Designing a nanobody against the Tevenvirinae modifier of suppressor tRNAs

The target is the modifier of suppressor tRNAs, a protein from the Tevenvirinae bacteriophages. The site spans a helical stretch rich in acidic and hydrophobic residues, a short loop and neighbouring strands.

Target sequence: MKQQLTQDQFEDILFNPDLTVVQKDVSGHLEHTTYAYVYQGALAVYAAVRHITEAGTTYWKEAI

Starting nanobody: EVQLVESGGGLVQTGGSLRLSCTASGSISSFFLMGWYRQVPGTQYELVAGIFADGSTRYEDSVKGRFTISRDNAKNTLYLQMNSLKPEDTGMYYCAGYTYSYPDMSWGQGTQVTVSS

Here is the predicted structure of the unmutated complex.
Amino acid sequence: MKQQLTQDQFEDILFNPDLTVVQKDVSGHLEHTTYAYVYQGALAVYAAVRHITEAGTTYWKEAI
Amino acid sequence: EVQLVESGGGLVQTGGSLRLSCTASGSISSFFLMGWYRQVPGTQYELVAGIFADGSTRYEDSVKGRFTISRDNAKNTLYLQMNSLKPEDTGMYYCAGYTYSYPDMSWGQGTQVTVSS
Repeated sequence: MKQQLTQDQFEDILFNPDLTVVQKDVSGHLEHTTYAYVYQGALAVYAAVRHITEAGTTYWKEAI
Repeated sequence: EVQLVESGGGLVQTGGSLRLSCTASGSISSFFLMGWYRQVPGTQYELVAGIFADGSTRYEDSVKGRFTISRDNAKNTLYLQMNSLKPEDTGMYYCAGYTYSYPDMSWGQGTQVTVSS
């Protein structure tokens, strides 16, 4: 379900001019998650995710 | 929809500099992501430089060290400082980005940059 991404792969998705992206940010104590929902027509098909913690930053994509 | 307008393009000699500006009809702080894209007619758009709301930046390999993207929220303006220009930098440059409220990327109309040898 989750596919690991590099930082560059995550950013490629967000900056790709051919995609439609909706971003949602969720913050908690010492934690921040960015969900970039990628659409095909009216349907979100996957989310690209950046998860920031004190331990570091991880990136993945997951099907919806 | 927020409208974006580019300016600062022109004709410049190899080794020269230009600064592109992009102003928004609404607040530039409403963008979670903005960037400069370029196109030579008959080619795909390519990202030149991008900036996230948190200030982190990304550059195409061919412009690293020569171009700098920046935001000035007080002036409601996105900038691209272009130094050490080369003929291969020639193209139409577009300001573009995503706001939190709209799913489609907002695009400006473009400003032409032409670098002569």

Residues are numbered sequentially along each chain, not by an antibody scheme. Every structure and outcome here is a computed view of the interface, and none is a laboratory measurement. Each variant is made from, and compared with, the best design so far, called the baseline.

1. What does Leu33Ile/Arg58Lys do to the starting design? The pair is predicted to be harmful. The binder's Leu33, in CDR1, rests on target Leu14 and Phe15, while Arg58, in CDR2, forms salt bridges with target Glu11 and Asp12. The variant has no reliable placement, and neither mutation can be blamed alone.

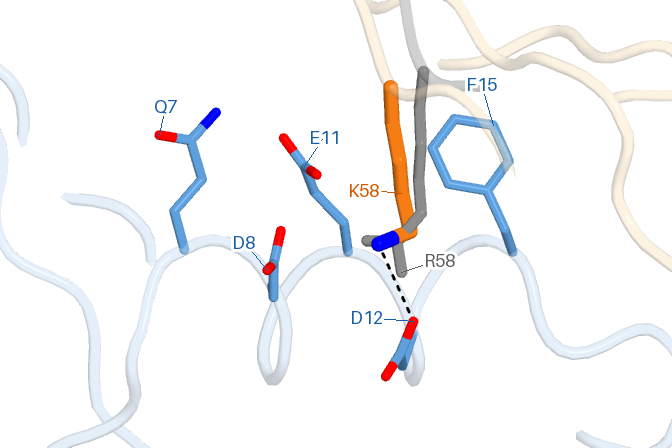
Arg58Lys near target Asp8, Glu11, Asp12 and Phe15, with the old side chain gray, the new one orange and target residues blue. In every panel, a dashed line is a polar contact in that particular model; the text follows the consensus of the predictions, so the two can differ.

2. How does Pro103Glu in CDR3 fare? It is predicted to be harmless, but no improvement, so the baseline stays. The proline only grazes target Thr20, Val21 and Val22, perhaps leaving little to lose, though the glutamate's position is uncertain.

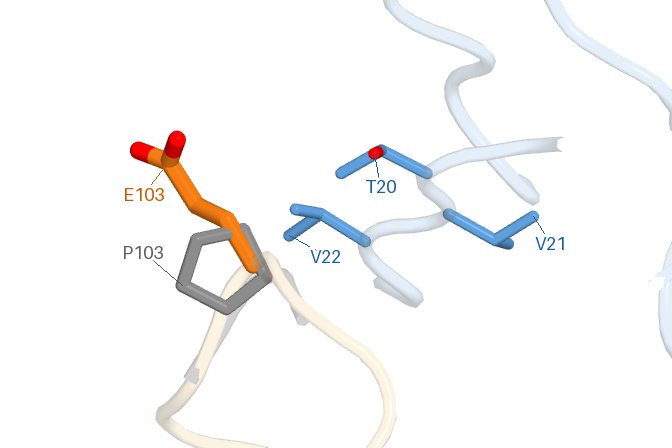
Pro103Glu beside target Thr20, Val21 and Val22.

3. What about Phe32Gln in CDR1? The prediction is that it is harmful. The ring lies against target Gln23, and a flexible amide may replace that packing poorly, but no dependable structure emerges to confirm this.

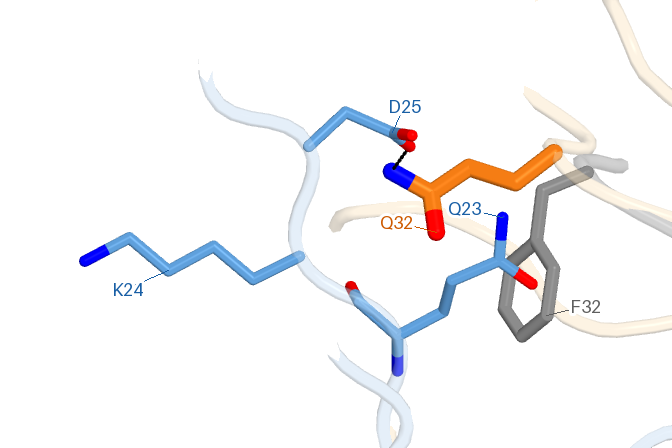
Phe32Gln near target Gln23, Lys24 and Asp25.

4. What follows from Leu33Gly/Pro103Ala? Together they are predicted to be harmful. Glycine removes the side chain covering target Leu14 and Phe15, and alanine may loosen CDR3. Either could matter, and the binding pose is unresolved.

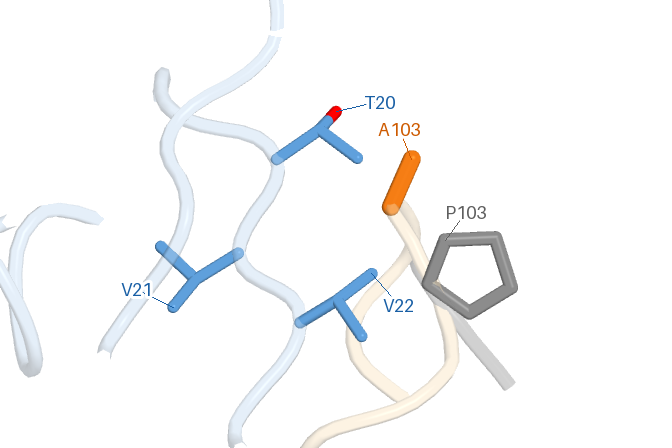
Pro103Ala, overlaid on the earlier pose, beside target Thr20, Val21 and Val22.

5. How does Phe52Glu in CDR2 compare? It is predicted to be helpful and becomes the baseline. Like the phenylalanine, the glutamate touches target Leu14 and Phe15, but it adds a salt bridge to target Arg50. That pairing plausibly outweighs the like charge of nearby target Glu11.

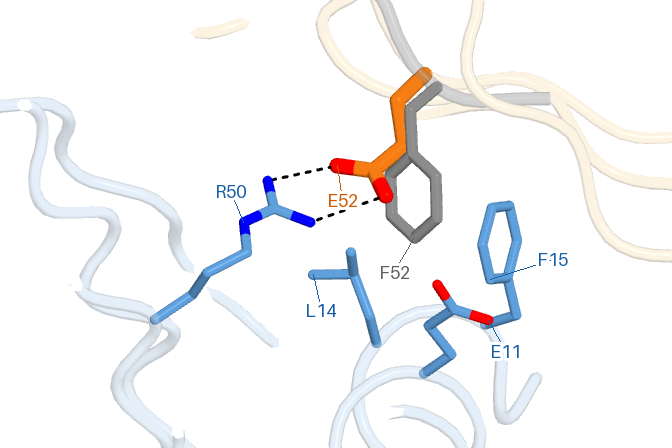
Phe52Glu among target Glu11, Leu14, Phe15 and Arg50.

6. What happens with Phe32Thr? This mutation is predicted to be helpful and is carried forward. Threonine hardly reaches target Gln23, but the binder's Tyr100 now packs there and Pro103 meets target Val22. Binder Tyr98 also shifts its hydrogen bond from the backbone of target Leu19 to that of Leu14. A compact residue may give CDR3 room to settle.

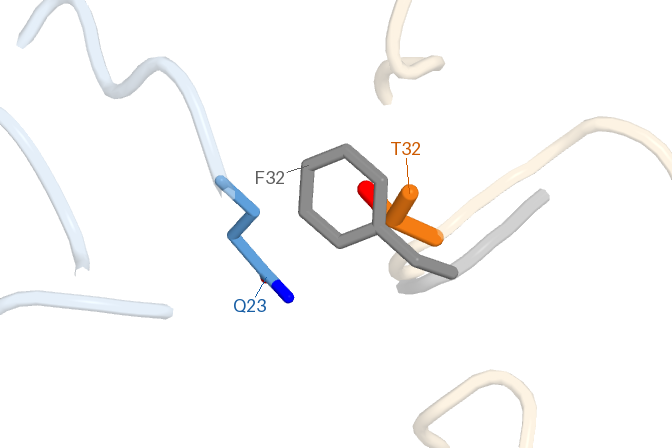
Phe32Thr beside target Gln23.

7. What does Leu33Ala do? It is predicted to be very harmful. A methyl group probably cannot cover target Leu14 and Phe15 as leucine does, although the variant cannot be placed with confidence.

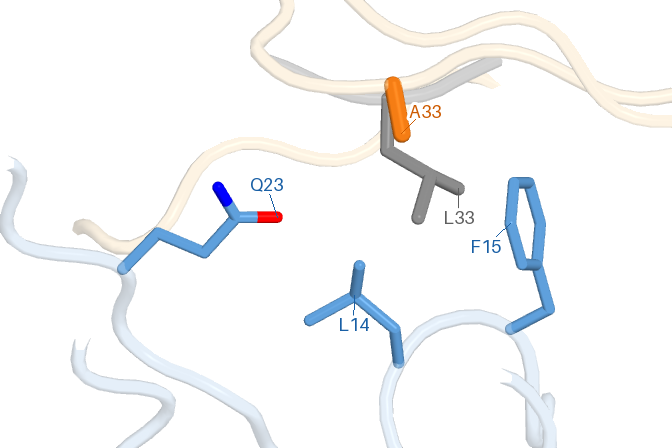
Leu33Ala, overlaid on the earlier pose, near target Leu14, Phe15 and Gln23.

8. And Gly50Tyr in CDR2? The predicted effect is severely harmful. The binder's glycine just brushes target Phe15, so a large ring may find no room there. With no trustworthy pose, crowding remains an inference.

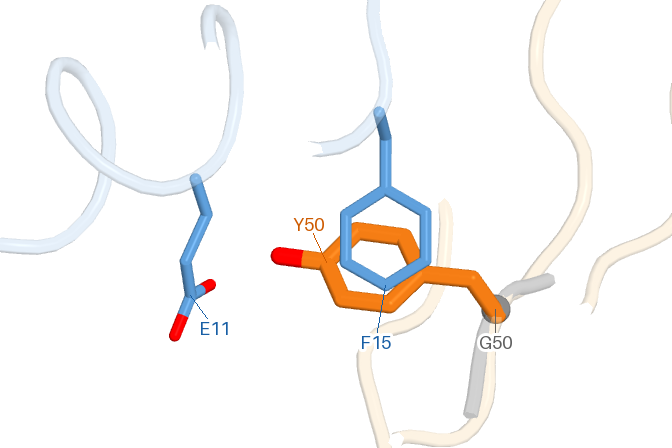
Gly50Tyr, overlaid on the earlier pose, near target Glu11 and Phe15.

9. Where does Tyr100Asn in CDR3 lead? It is predicted to be strongly harmful. The tyrosine lies against target Gln23 and hydrogen-bonds to Asp25. Asparagine may be too short and polar to substitute, but its contacts cannot be established.

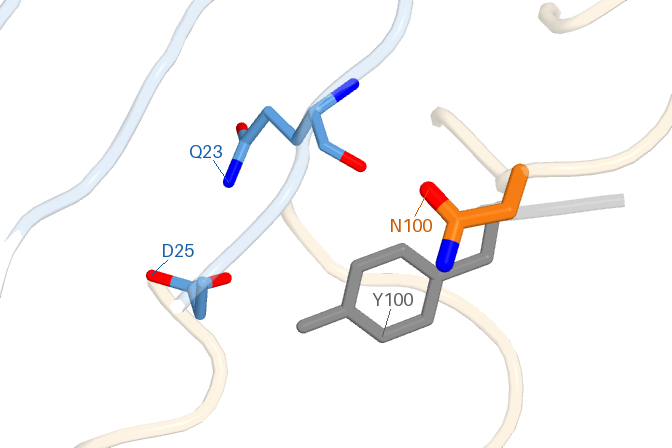
Tyr100Asn, overlaid on the earlier pose, near target Gln23 and Asp25.

10. How does Glu52Tyr turn out? It is predicted to be highly harmful, and the pose becomes uncertain. Tyrosine cannot form the salt bridge to target Arg50, so, taken with the earlier phenylalanine, the result suggests that an acid suits this spot better than a ring.

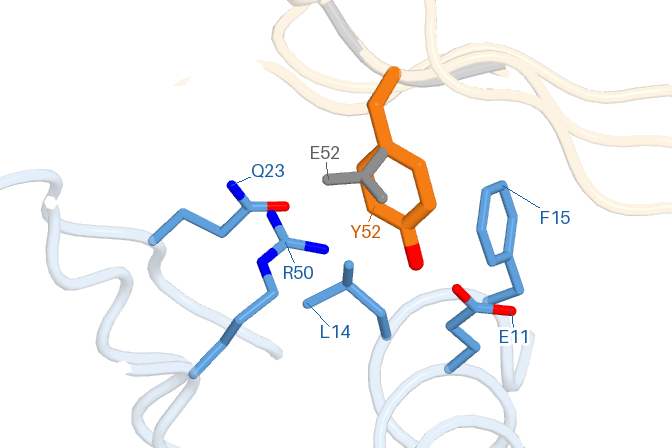
Glu52Tyr, overlaid on the earlier pose, near target Glu11, Leu14, Phe15 and Arg50.

11. What comes of Leu33Ile/Tyr98Lys? The pair is predicted to be very helpful, and both mutations enter the baseline. Isoleucine keeps the packing on target Leu14 and Phe15. In CDR3, lysine gives up the tyrosine's contacts with target Val21 and Gln23 and hydrogen-bonds to the backbone of Asn16 and Leu19 as well as Leu14. Its positive tip should suit carbonyl oxygens at a helix end, but the gain cannot be divided between the mutations.

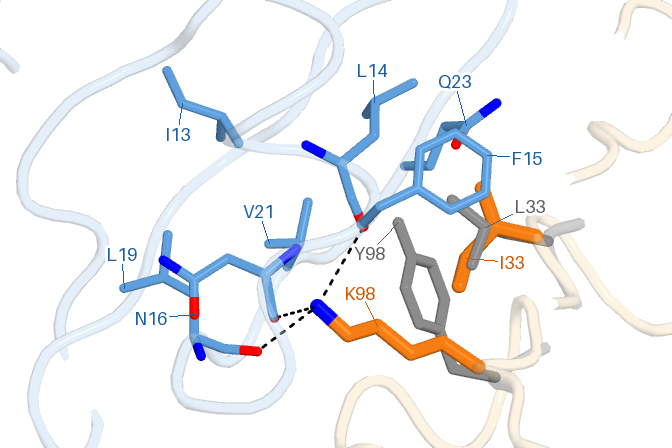
Tyr98Lys and Leu33Ile near target Leu14, Phe15, Asn16, Leu19 and Val21.

12. What is the effect of Thr32Ser/Arg58Lys? The combination is predicted to be harmful. Serine adds a hydrogen bond to target Gln23, and lysine pairs with target Asp8 as well as Glu11 and Asp12, though it lacks arginine's bond to the Glu11 backbone. Meanwhile binder Lys98 and Pro103 lose their hydrogen bonds to target Leu14 and Val21, respectively. Those losses may outweigh the local gains.

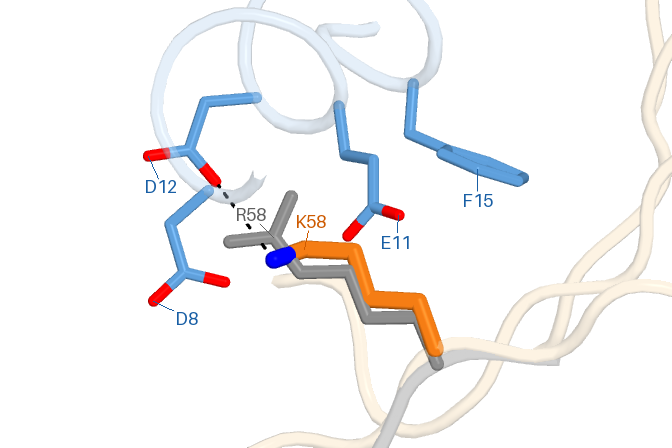
Arg58Lys among target Asp8, Glu11, Asp12 and Phe15.

13. What about Tyr100Met? It is predicted to be harmless, with no clear gain, and is not kept. The hydrogen bond to target Asp25 disappears and methionine only skims Gln23, so that bond seems dispensable here. Size or hydrophobicity may distinguish methionine from asparagine, though they were tried on different baselines.

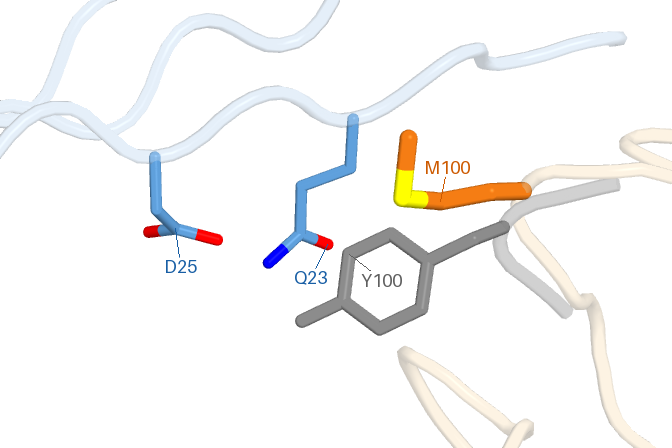
Tyr100Met near target Gln23 and Asp25.

14. How does Ile33Met/Met105Asp perform? The prediction is strongly harmful. Methionine at 33 keeps target Phe15 but loses Leu14, while aspartate in CDR3 abandons the packing on target Pro17. Binder Lys98 also loses its bonds to target Leu14 and Asn16. Poorer hydrophobic fit at either position could be responsible.

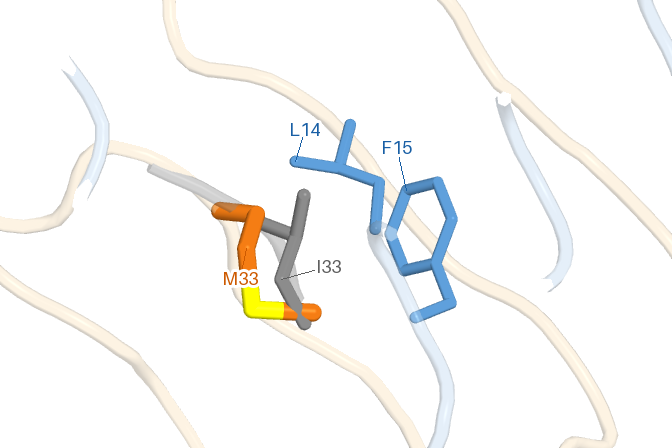
Ile33Met beside target Leu14 and Phe15.

15. What does Ile33Phe do on its own? It is predicted to be very harmful. The ring reaches target Phe15 but not Leu14, and binder Lys98 again loses its bonds to target Leu14 and Asn16. Shape appears to matter as well as hydrophobicity, with a poor fit disturbing the nearby lysine.

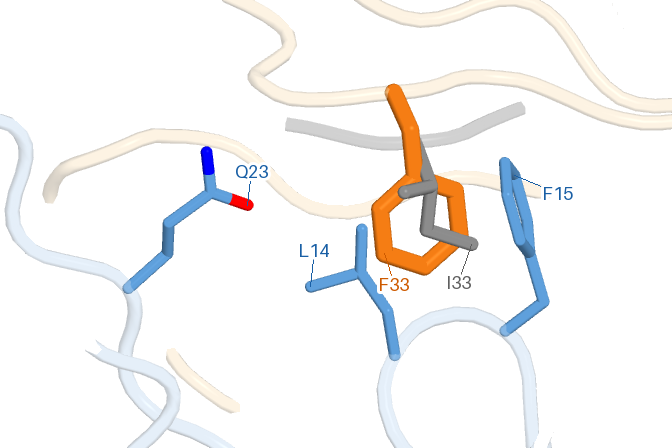
Ile33Phe near target Leu14, Phe15 and Gln23.

16. How does Pro103Ile compare? This change is predicted to be harmful. In this baseline the proline lies along target Thr20, Val21 and Val22, with a main-chain hydrogen bond to Val21, whereas isoleucine makes no lasting contact. Proline's rigidity may matter more now than when it only grazed the strand and glutamate was tolerated.

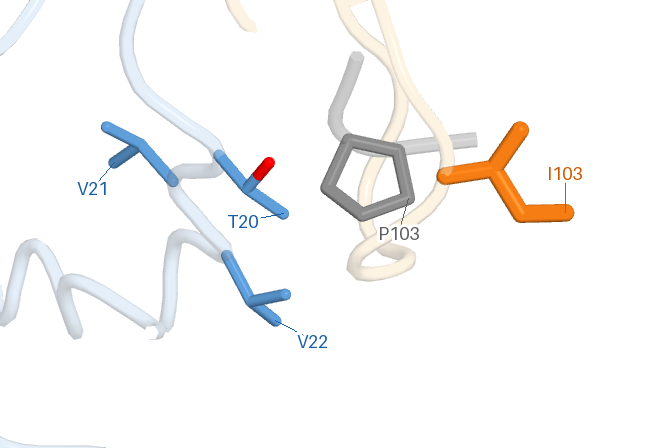
Pro103Ile beside target Thr20, Val21 and Val22.

17. What follows from Lys98Leu? It is predicted to be severely harmful. Leucine touches target Val21 but cannot replace the hydrogen bonds to the backbone of Leu14, Asn16 and Leu19, and binder Pro103 loses its bond to target Val21. This single mutation supports the idea that lysine anchors CDR3.

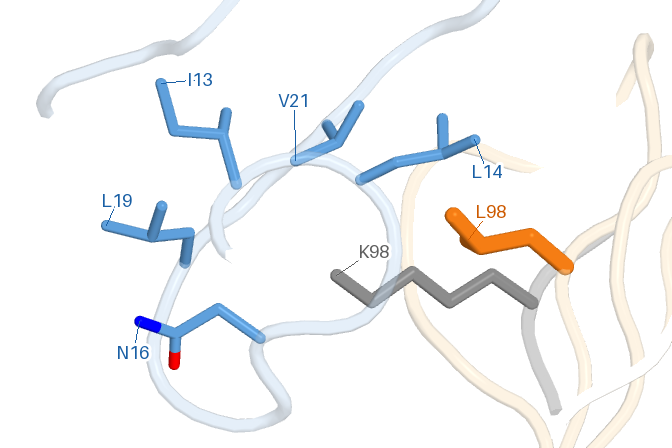
Lys98Leu near target Leu14, Asn16, Leu19 and Val21.

The best design overall is variant 11, which carries Phe32Thr/Leu33Ile/Phe52Glu/Tyr98Lys. It is predicted to be far better than the start, with a confidently modelled interface.

Final nanobody: EVQLVESGGGLVQTGGSLRLSCTASGSISSFTIMGWYRQVPGTQYELVAGIEADGSTRYEDSVKGRFTISRDNAKNTLYLQMNSLKPEDTGMYYCAGKTYSYPDMSWGQGTQVTVSS

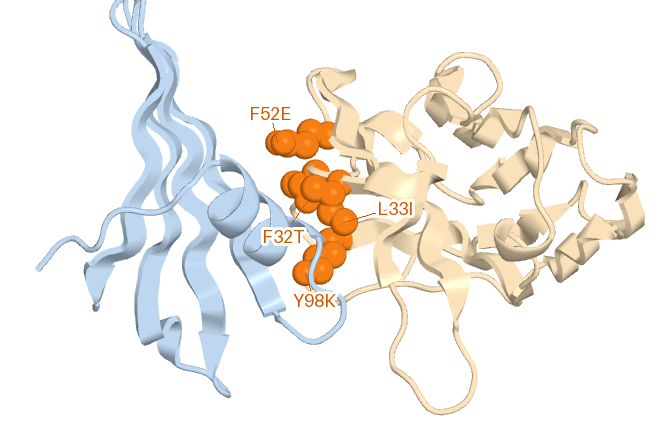
The final complex, with the target pale blue, the binder pale orange and side chains that differ from the start as orange spheres.

The predictions favor a binder that covers target Leu14 and Phe15 with a branched aliphatic residue at 33, offers lysine at 98 to the backbone of target Leu14, Asn16 and Leu19, and pairs glutamate at 52 with target Arg50. They also favor a compact threonine at 32, proline at 103 along the target strand, and tyrosine or methionine at 100. Binder Arg58 meets target Glu11 and Asp12, Leu47 meets Phe15, and Tyr37, Met105 and Trp107 surround Pro17, though none of these was varied alone. The predictions argue against a tiny or aromatic residue at 33, rings at binder positions 50 and 52, leucine at 98 and asparagine at 100.